# Reshaping a nanobody against adenosylcobinamide kinase

The target is adenosylcobinamide kinase from Lachnospiraceae, possibly a single domain of it: MILIIGGAYQGKHRYAVEHYPDRTIYYVQSLIKEALEKQTDPALYIEKLAKEEPEAVFTLDDVGCGIVPIDKKDRDYRETAGRIGCNLAAQAQRVIRVCCGIGQVIK

The starting nanobody is: QVQLQESGGGLVQPGGSLRLSCAASGDTSSIHQVGWYRQSPGKQRELVATIQSNGYTYHVYSVKGRFTISRENAKNAWYLQMNSLKPEDTGVYYCHANLRKGAKSWGQGTQVTVSS

Computed backbone of the complex, before any changes:
Amino acid sequence: MILIIGGAYQGKHRYAVEHYPDRTIYYVQSLIKEALEKQTDPALYIEKLAKEEPEAVFTLDDVGCGIVPIDKKDRDYRETAGRIGCNLAAQAQRVIRVCCGIGQVIK
Amino acid sequence: QVQLQESGGGLVQPGGSLRLSCAASGDTSSIHQVGWYRQSPGKQRELVATIQSNGYTYHVYSVKGRFTISRENAKNAWYLQMNSLKPEDTGVYYCHANLRKGAKSWGQGTQVTVSS
Repeated sequence: MILIIGGAYQGKHRYAVEHYPDRTIYYVQSLIKEALEKQTDPALYIEKLAKEEPEAVFTLDDVGCGIVPIDKKDRDYRETAGRIGCNLAAQAQRVIRVCCGIGQVIK
Repeated sequence: QVQLQESGGGLVQPGGSLRLSCAASGDTSSIHQVGWYRQSPGKQRELVATIQSNGYTYHVYSVKGRFTISRENAKNAWYLQMNSLKPEDTGVYYCHANLRKGAKSWGQGTQVTVSS
């Protein structure tokens, strides 16, 4: 699978569609929301999906660098997204960081 | 298992329009992405457009602004609206789906012929 990371509005979704238009593209934030609505563990759900979908592309908002949120719910979400990102990066055959619409292969 | 059925092909004059339809049956909840491909005589099958389950679309440069891929959720159907058709758009058009666990499904194709 391929992981594409970048900050919000940095063009990672457009990059994914333009470079991998023939692949299924998953948006990790949407997957987390879906898992929570189904009362399932987001990390386990996404890990299983990535193993079942070896040709898929996952897009993830950049996490880990920046101001720590004060609200506990936002901190818990960010920590969960960070763990999911590390697991996906470990599984990925390629990791691309998108900044301002420009992709850089970092794995 | 998913089956795909294309329709709407035919003969049309240059500058004309056609709307292709792709109807899915079977385990349609497993469909994550749908695309249209075409094969012109003597050439390899090529991508034309794709649509993700969340509505994001992609169109190859040669059809951008002329073709529009879309989805009708309630009927498990996808469309390719083809406007300003050119002779080079002639070919067999195939519907394709990416399914769960990396599975794929192809339709049988529909002929599009653009000529005077």

Residues are numbered sequentially along each chain, without an antibody numbering scheme. The site centres on the target's Pro21–Thr24 loop, the following strand residues Ile25 and Tyr26, and a helix bearing His13, Val17 and Glu18. The nanobody's CDR1 meets the loop and strand, its CDR2 reaches from there to the helix, and its CDR3 touches the loop and the acidic Glu52 and Glu53.

All structures and binding effects here are computed, and none has been tested by experiment. Each round mutates the template, the best design so far, and is compared with it.

## 1. What does Tyr56 to Arg do?

The modelled interaction gets much weaker. In the template, this CDR2 ring rests against the target's His13, Val17 and Tyr27, whereas the mutant has no reliable placement. A flexible, charged chain is probably a poor substitute on this partly nonpolar patch.

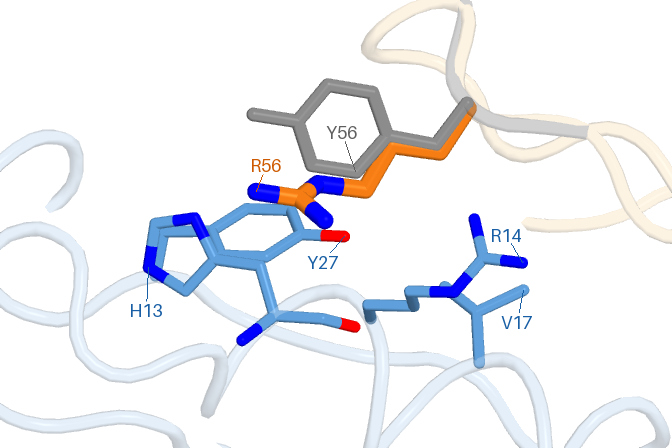
Tyr56 to Arg, laid onto the template's pose, with the old side chain gray, the new one orange and target His13, Arg14, Val17 and Tyr27 blue. Dashes in these pictures mark polar contacts in a single prediction; the text follows the consensus of the predictions, so the two can differ.

## 2. How do Thr50 to Ile and Tyr58 to Phe fare together?

They greatly weaken the modelled interaction. Thr50 touches target Pro21 and hydrogen-bonds to its backbone, while Tyr58 lies against target Val17, Glu18 and Pro21. Both mutations remove a hydroxyl, and the pose becomes uncertain. Losing the Thr50 bond may matter, but the two effects cannot be separated.

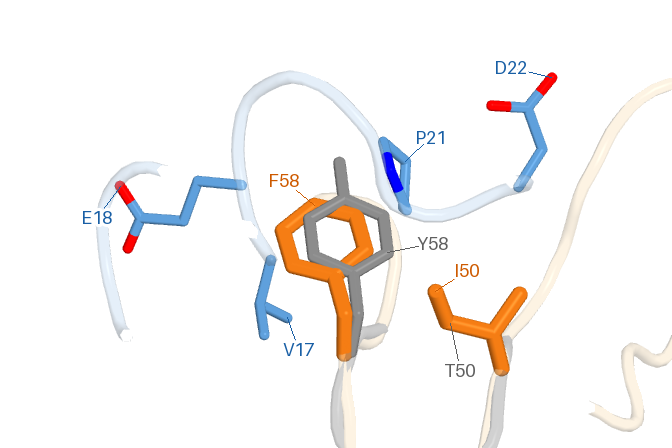
Thr50 to Ile and Tyr58 to Phe on the template's pose, beside target Val17, Glu18, Pro21 and Asp22.

## 3. What follows from Asn98 to Arg in CDR3?

The modelled interaction weakens. Asn98 hydrogen-bonds to the backbone of target Asp22. Arg keeps that bond, adds one to target Pro21 and lies along Asp22 and Arg23. The nanobody shifts, however, and despite gains elsewhere, its Gln33, Leu47 and Thr50 lose contacts with Pro21. The longer side chain seems to disturb the existing fit.

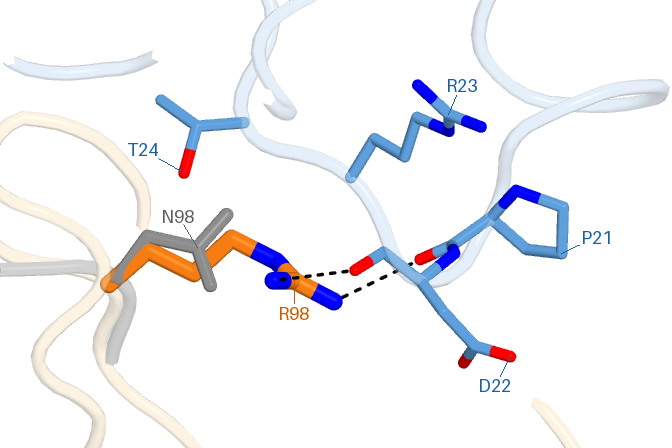
Asn98 to Arg by target Pro21, Asp22, Arg23 and Thr24, with the template laid onto the new pose.

## 4. What about Tyr58 to Leu with Leu99 to Ile?

The modelled interaction is far weaker, and no dependable pose emerges. Leu99 only grazes target Glu53, so suspicion falls on the loss of Tyr58's broad ring over target Val17, Glu18 and Pro21, though neither mutation is tested alone.

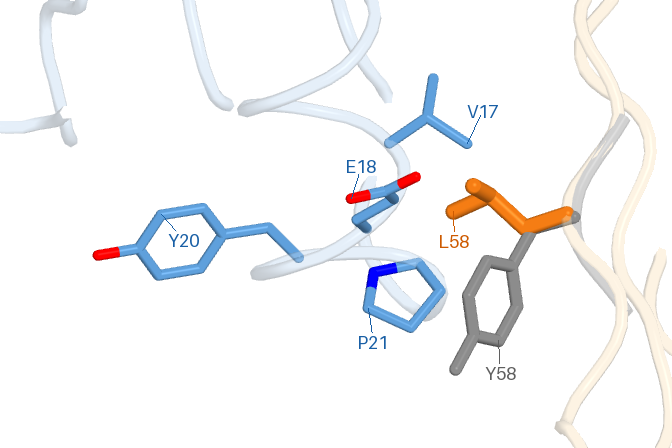
Tyr58 to Leu on the template's pose, near target Val17, Glu18, Tyr20 and Pro21.

## 5. How does the complex respond to Tyr56 to Phe and Lys101 to Ile?

Its modelled interaction weakens sharply, leaving the placement unresolved. Phe keeps the ring that faces target His13, Val17 and Tyr27 but lacks the hydroxyl. Ile removes a positive charge from a residue that touches target Glu52 and bonds through its backbone to Glu53. Either loss could be responsible.

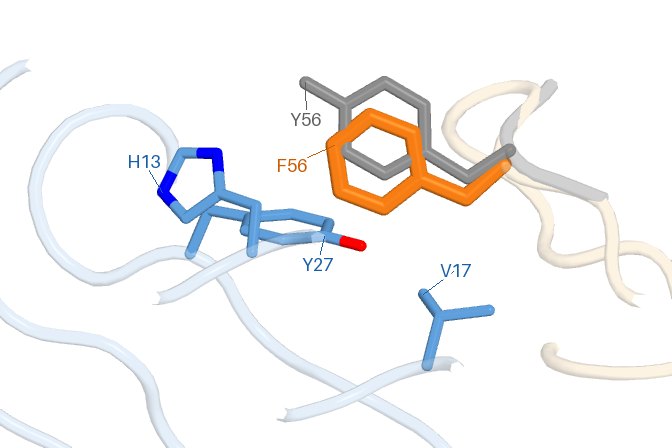
Tyr56 to Phe on the template's pose, with target His13, Val17 and Tyr27.

## 6. What is the effect of His32 to Met in CDR1?

The modelled interaction gets stronger. His32 sits against target Thr24 and Tyr26 and hydrogen-bonds to the latter. Met gives up that bond but keeps both neighbours, and new hydrogen bonds link nanobody Asn54 to target His13 and nanobody Asn98 to target Thr24. A flexible, nonpolar chain may settle more easily here. This design becomes the template.

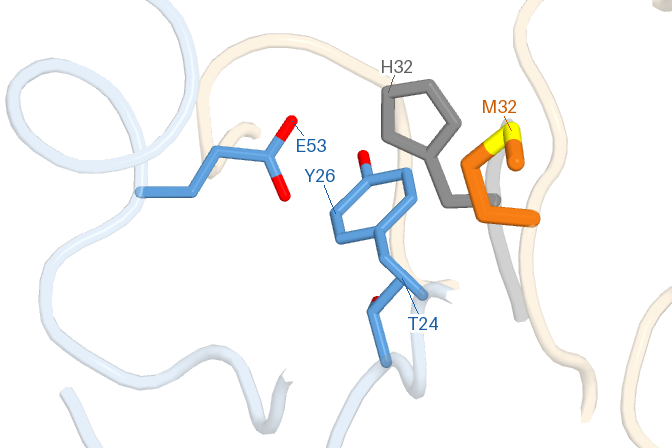
His32 to Met beside target Thr24, Tyr26 and Glu53.

## 7. What happens with Tyr56 to Ser and Tyr58 to Ile?

The pair weakens the modelled interaction. Ser56 keeps no lasting contact where Tyr56 covers target His13 and Val17. Position 58 moves from target Glu18 and Pro21 to His13, Arg14 and Val17, and the displaced nanobody loses contacts from Gln33, Leu47 and Thr50 to target Pro21. The rings may help hold it in register.

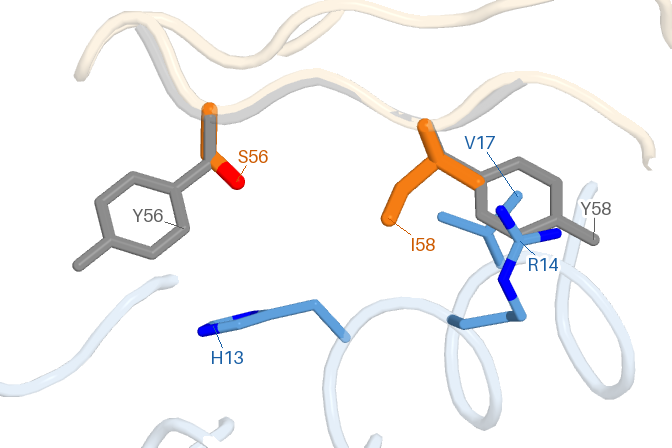
Tyr56 to Ser and Tyr58 to Ile by target His13, Arg14 and Val17, with the template laid onto the new pose.

## 8. Where does Thr50 to Tyr lead?

It leads to a weaker modelled interaction. Tyr hydrogen-bonds to target His13, abandoning Thr's hold on Pro21. As the nanobody moves, its Gln33 finds new partners, but its Met32 leaves target Thr24 and Tyr26. The ring is probably too long to stand in for Thr's compact hydroxyl.

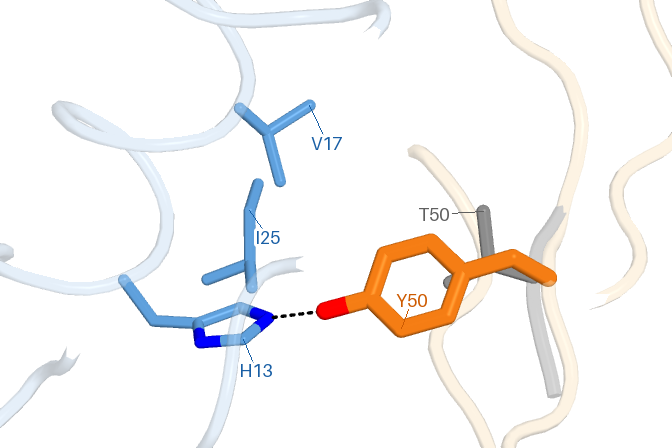
Thr50 to Tyr near target His13, Val17 and Ile25, with the template laid onto the new pose.

## 9. What comes of Met32 to Gln plus Asn98 to Leu?

The modelled interaction gets weaker. Gln32 still touches target Thr24 and Tyr26. Leu98 rests on target Asp22, but its side chain cannot replace Asn's hydrogen bonds to that residue's backbone and to Thr24. The pose again slips, shedding contacts with target Pro21. The lost bonds are a plausible cause, although Gln32 may contribute.

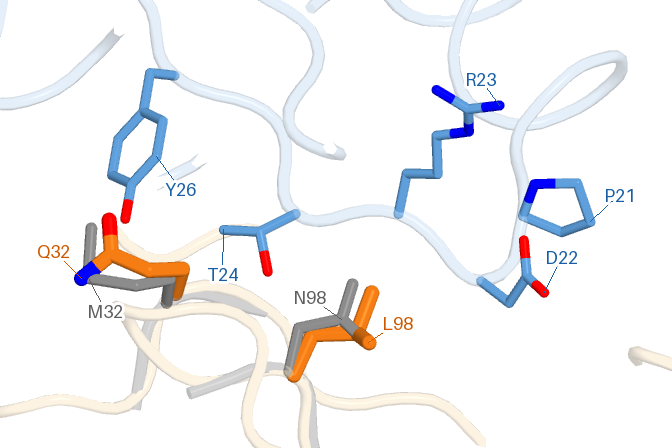
Met32 to Gln and Asn98 to Leu by target Pro21, Asp22, Arg23, Thr24 and Tyr26, with the template laid onto the new pose.

## 10. How does Tyr56 to Arg behave with Met32 present?

Once more, the modelled interaction is much weaker. The ring's contact with target His13 and Val17 gives way to an uncertain pose. The repeat suggests that Arg suits this spot poorly whichever of the two residues occupies position 32.

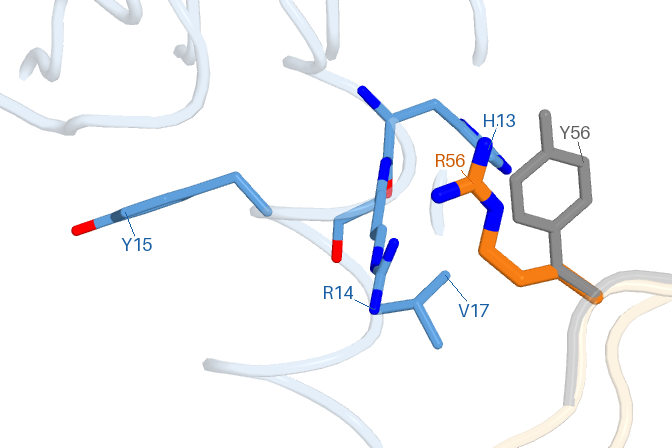
Tyr56 to Arg on the template's pose, near target His13, Arg14, Tyr15 and Val17.

## 11. What do Thr50 to Glu and Arg100 to Gln bring?

They bring a large weakening of the modelled interaction, with no trustworthy pose. Glu cannot ordinarily donate a hydrogen bond to target Pro21's backbone as Thr can, and it puts negative charge near target Asp22. Arg100 only brushes target Glu53, but losing its positive charge could also count.

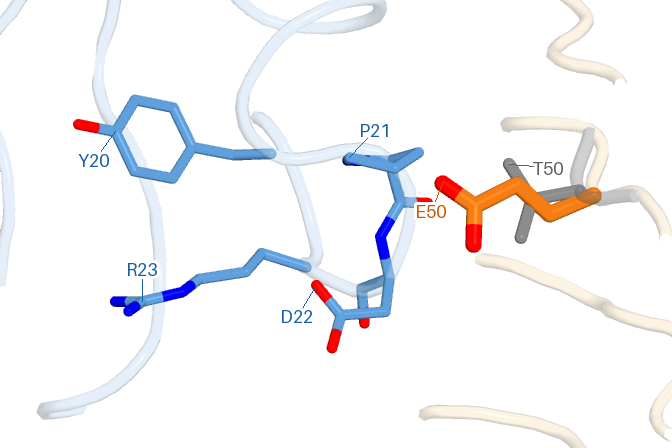
Thr50 to Glu on the template's pose, with target Tyr20, Pro21, Asp22 and Arg23.

## 12. How do Asn98 to Met and Arg100 to Pro turn out?

The modelled interaction becomes far weaker, and the nanobody's position is unclear. Met lacks the amide suited to bonding with target Asp22's backbone and Thr24. Pro replaces a residue with little direct contact, yet may constrain the CDR3 backbone. Their shares are unknown.

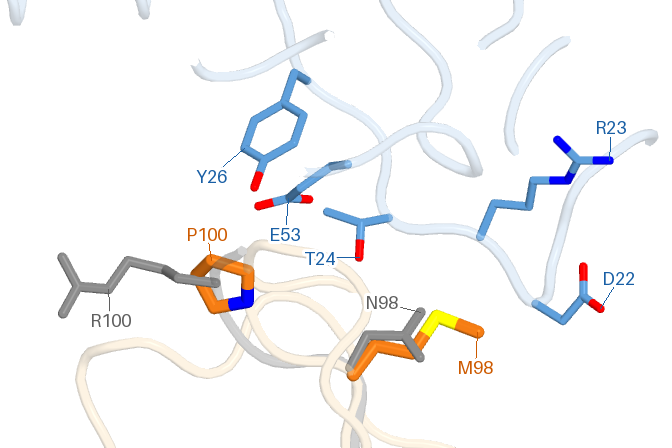
Asn98 to Met and Arg100 to Pro on the template's pose, near target Asp22, Arg23, Thr24, Tyr26 and Glu53.

## 13. What results from Gln33 to Leu with Asn54 to Ser?

The modelled interaction strengthens. Gln33's hydrogen bonds to the backbone of target Pro21 and Asp22 give way to Leu lying against Asp22. Ser54 drops Asn's bond to target His13 and has no persistent partner. These contacts do not explain the gain, and neither mutation can take the credit alone. Both join Met32 in the template.

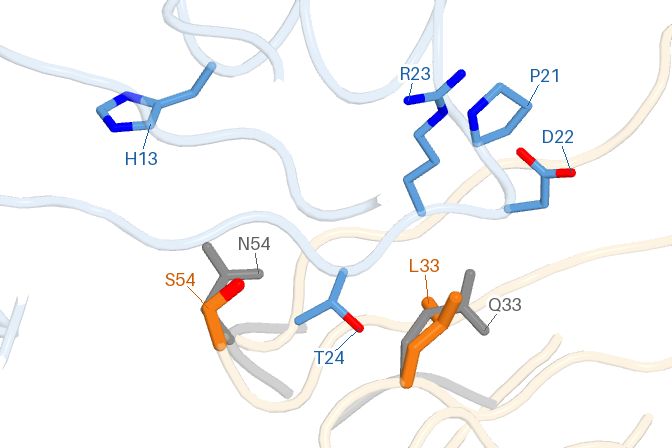
Gln33 to Leu and Asn54 to Ser with target His13, Pro21, Asp22, Arg23 and Thr24.

## 14. What about Leu33 to Phe alongside Gly102 to Leu?

Together they make the modelled interaction much weaker and the pose unreliable. Phe may crowd the place where Leu33 meets target Asp22. Gly102 is only fleetingly in contact with target Glu52 and Glu53, but a side chain there could restrict how CDR3 bends.

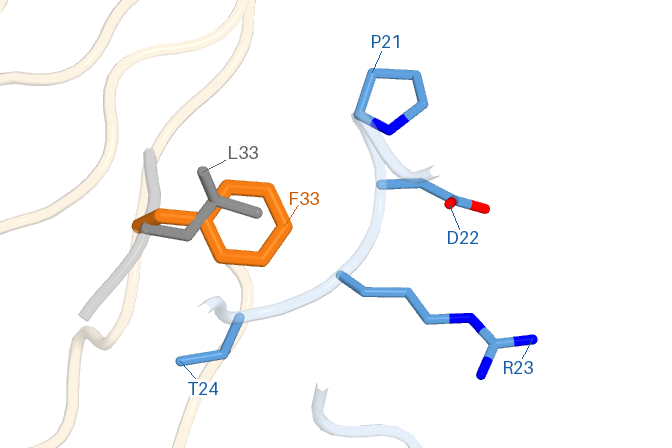
Leu33 to Phe beside target Pro21, Asp22, Arg23 and Thr24.

## 15. How do Leu33 to Ala and Tyr56 to His compare with the template?

They give a weaker modelled interaction. Ala loses Leu's contact with target Asp22. His56 leaves target His13 and Val17 to touch and hydrogen-bond with Tyr27, and nanobody Lys104 loses a salt bridge to target Glu55. The new bond apparently does not make up for these losses.

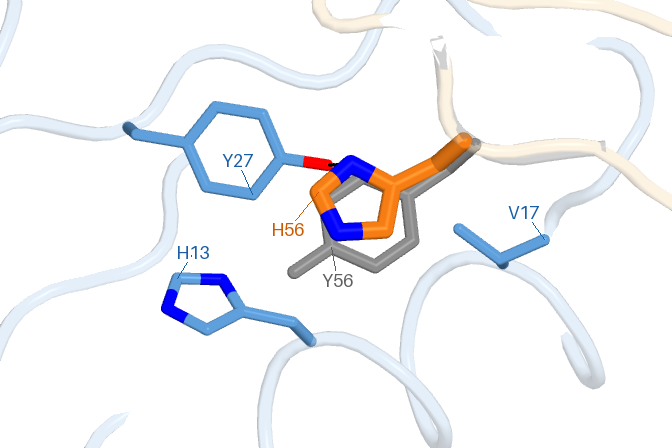
Tyr56 to His with target His13, Val17 and Tyr27.

## 16. What is the outcome of Leu33 to Pro and Tyr58 to Gln?

The modelled interaction weakens greatly. Position 33 swaps target Asp22 for Thr24, while Gln58 retains target Glu18 and Pro21 but misses Val17. Such modest contact changes hardly account for so large an effect. Pro may strain CDR1, or the missing ring may matter.

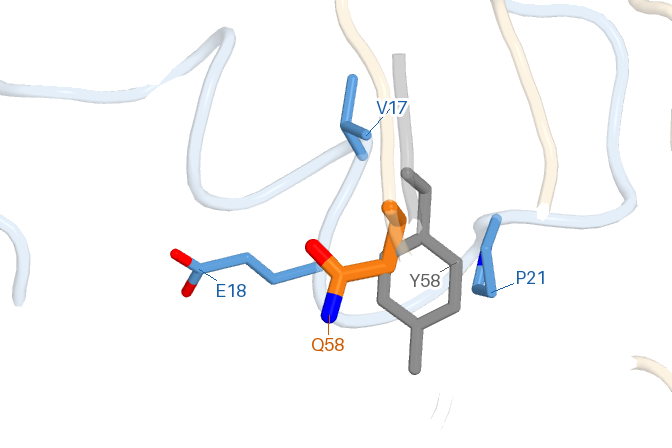
Tyr58 to Gln beside target Val17, Glu18 and Pro21.

## 17. What happens after Gln52 to Glu and Lys101 to Leu?

The modelled interaction gets much weaker. Gln52 lies against target Ile25 and hydrogen-bonds to the backbone of Arg23 and Ile25, a role for which Glu lacks the donor group. The nanobody adopts a different pose, with Glu52 against target His13 and Leu101 against target Glu34, away from target Glu52 and Glu53. Both original attachments are lost, so either mutation may be responsible.

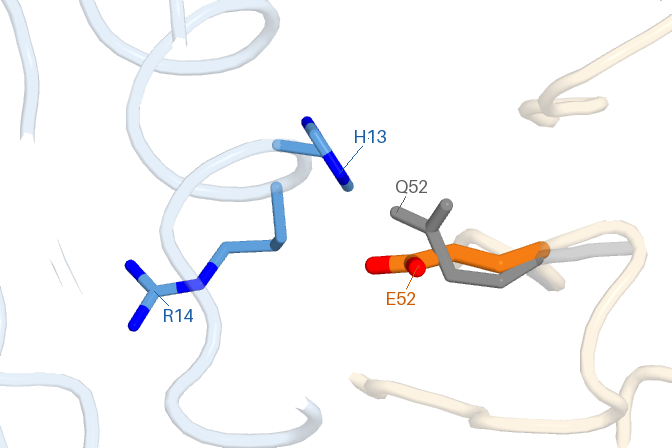
Gln52 to Glu near target His13 and Arg14, with the template laid onto the new pose.

## 18. What do Gln52 to Met and Tyr58 to Leu do?

They leave the modelled interaction far weaker, with no settled placement. Met resembles Gln in length but cannot reproduce its bonds to the backbone of target Arg23 and Ile25. Leu offers less surface than Tyr to target Val17, Glu18 and Pro21. Both losses could contribute.

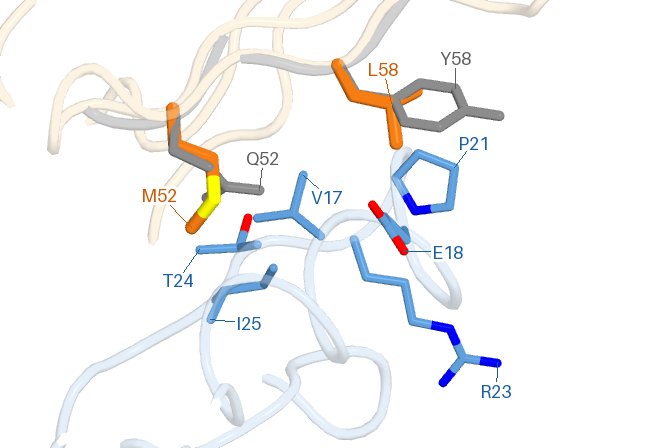
Gln52 to Met and Tyr58 to Leu on the template's pose, with target Val17, Glu18, Pro21, Arg23, Thr24 and Ile25.

## Which design comes out best?

The round 13 design does, carrying His32 to Met, Gln33 to Leu and Asn54 to Ser. Its modelled interaction is much stronger than the starting nanobody's, and its interface is predicted with confidence.

Its sequence is: QVQLQESGGGLVQPGGSLRLSCAASGDTSSIMLVGWYRQSPGKQRELVATIQSSGYTYHVYSVKGRFTISRENAKNAWYLQMNSLKPEDTGVYYCHANLRKGAKSWGQGTQVTVSS

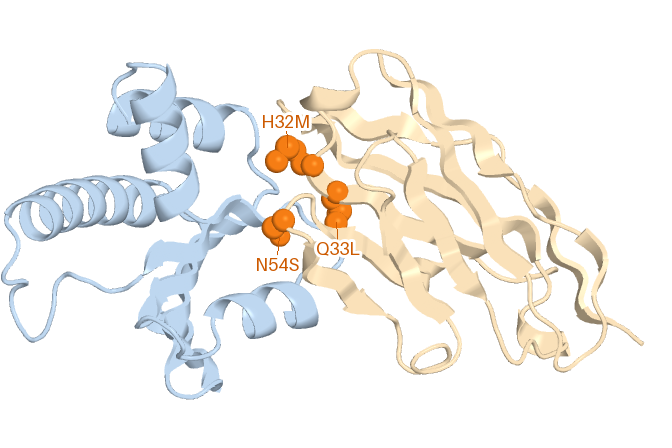
The whole final complex, with the target pale blue, the nanobody pale orange and side chains that differ from the start as orange spheres.

## What does this target want from a binder?

The predictions favor compact polar side chains that hydrogen-bond to the target's loop and strand backbone: nanobody Thr50 to Pro21, Gln52 to Arg23 and Ile25, and Asn98 to Asp22, with a further bond to the Thr24 side chain or main chain. Around these, they favor flexible or medium-sized nonpolar residues, with nanobody Met32 on target Thr24 and Tyr26, Leu33 on Asp22, and the framework's Leu47 on Pro21. Leu33's advantage is seen only together with Ser54.

Over the target helix, the models prefer tyrosines, with nanobody Tyr56 covering His13 and Val17, and Tyr58 spanning Val17, Glu18 and Pro21. Positive CDR3 residues complement the target's glutamates in the best design. Arg100 forms a salt bridge with Glu34 and Lys104 with Glu55, while Lys101 meets Glu52 and Glu53.

The clearest things to avoid, each tested alone, are Arg at nanobody positions 56 and 98 and Tyr at 50. Replacing Gln52, Tyr58 or Lys101 also looks unfavorable, though only paired mutations support this. Overall, the predictions favor preserving the fit around target Pro21 over gaining new contacts that displace it.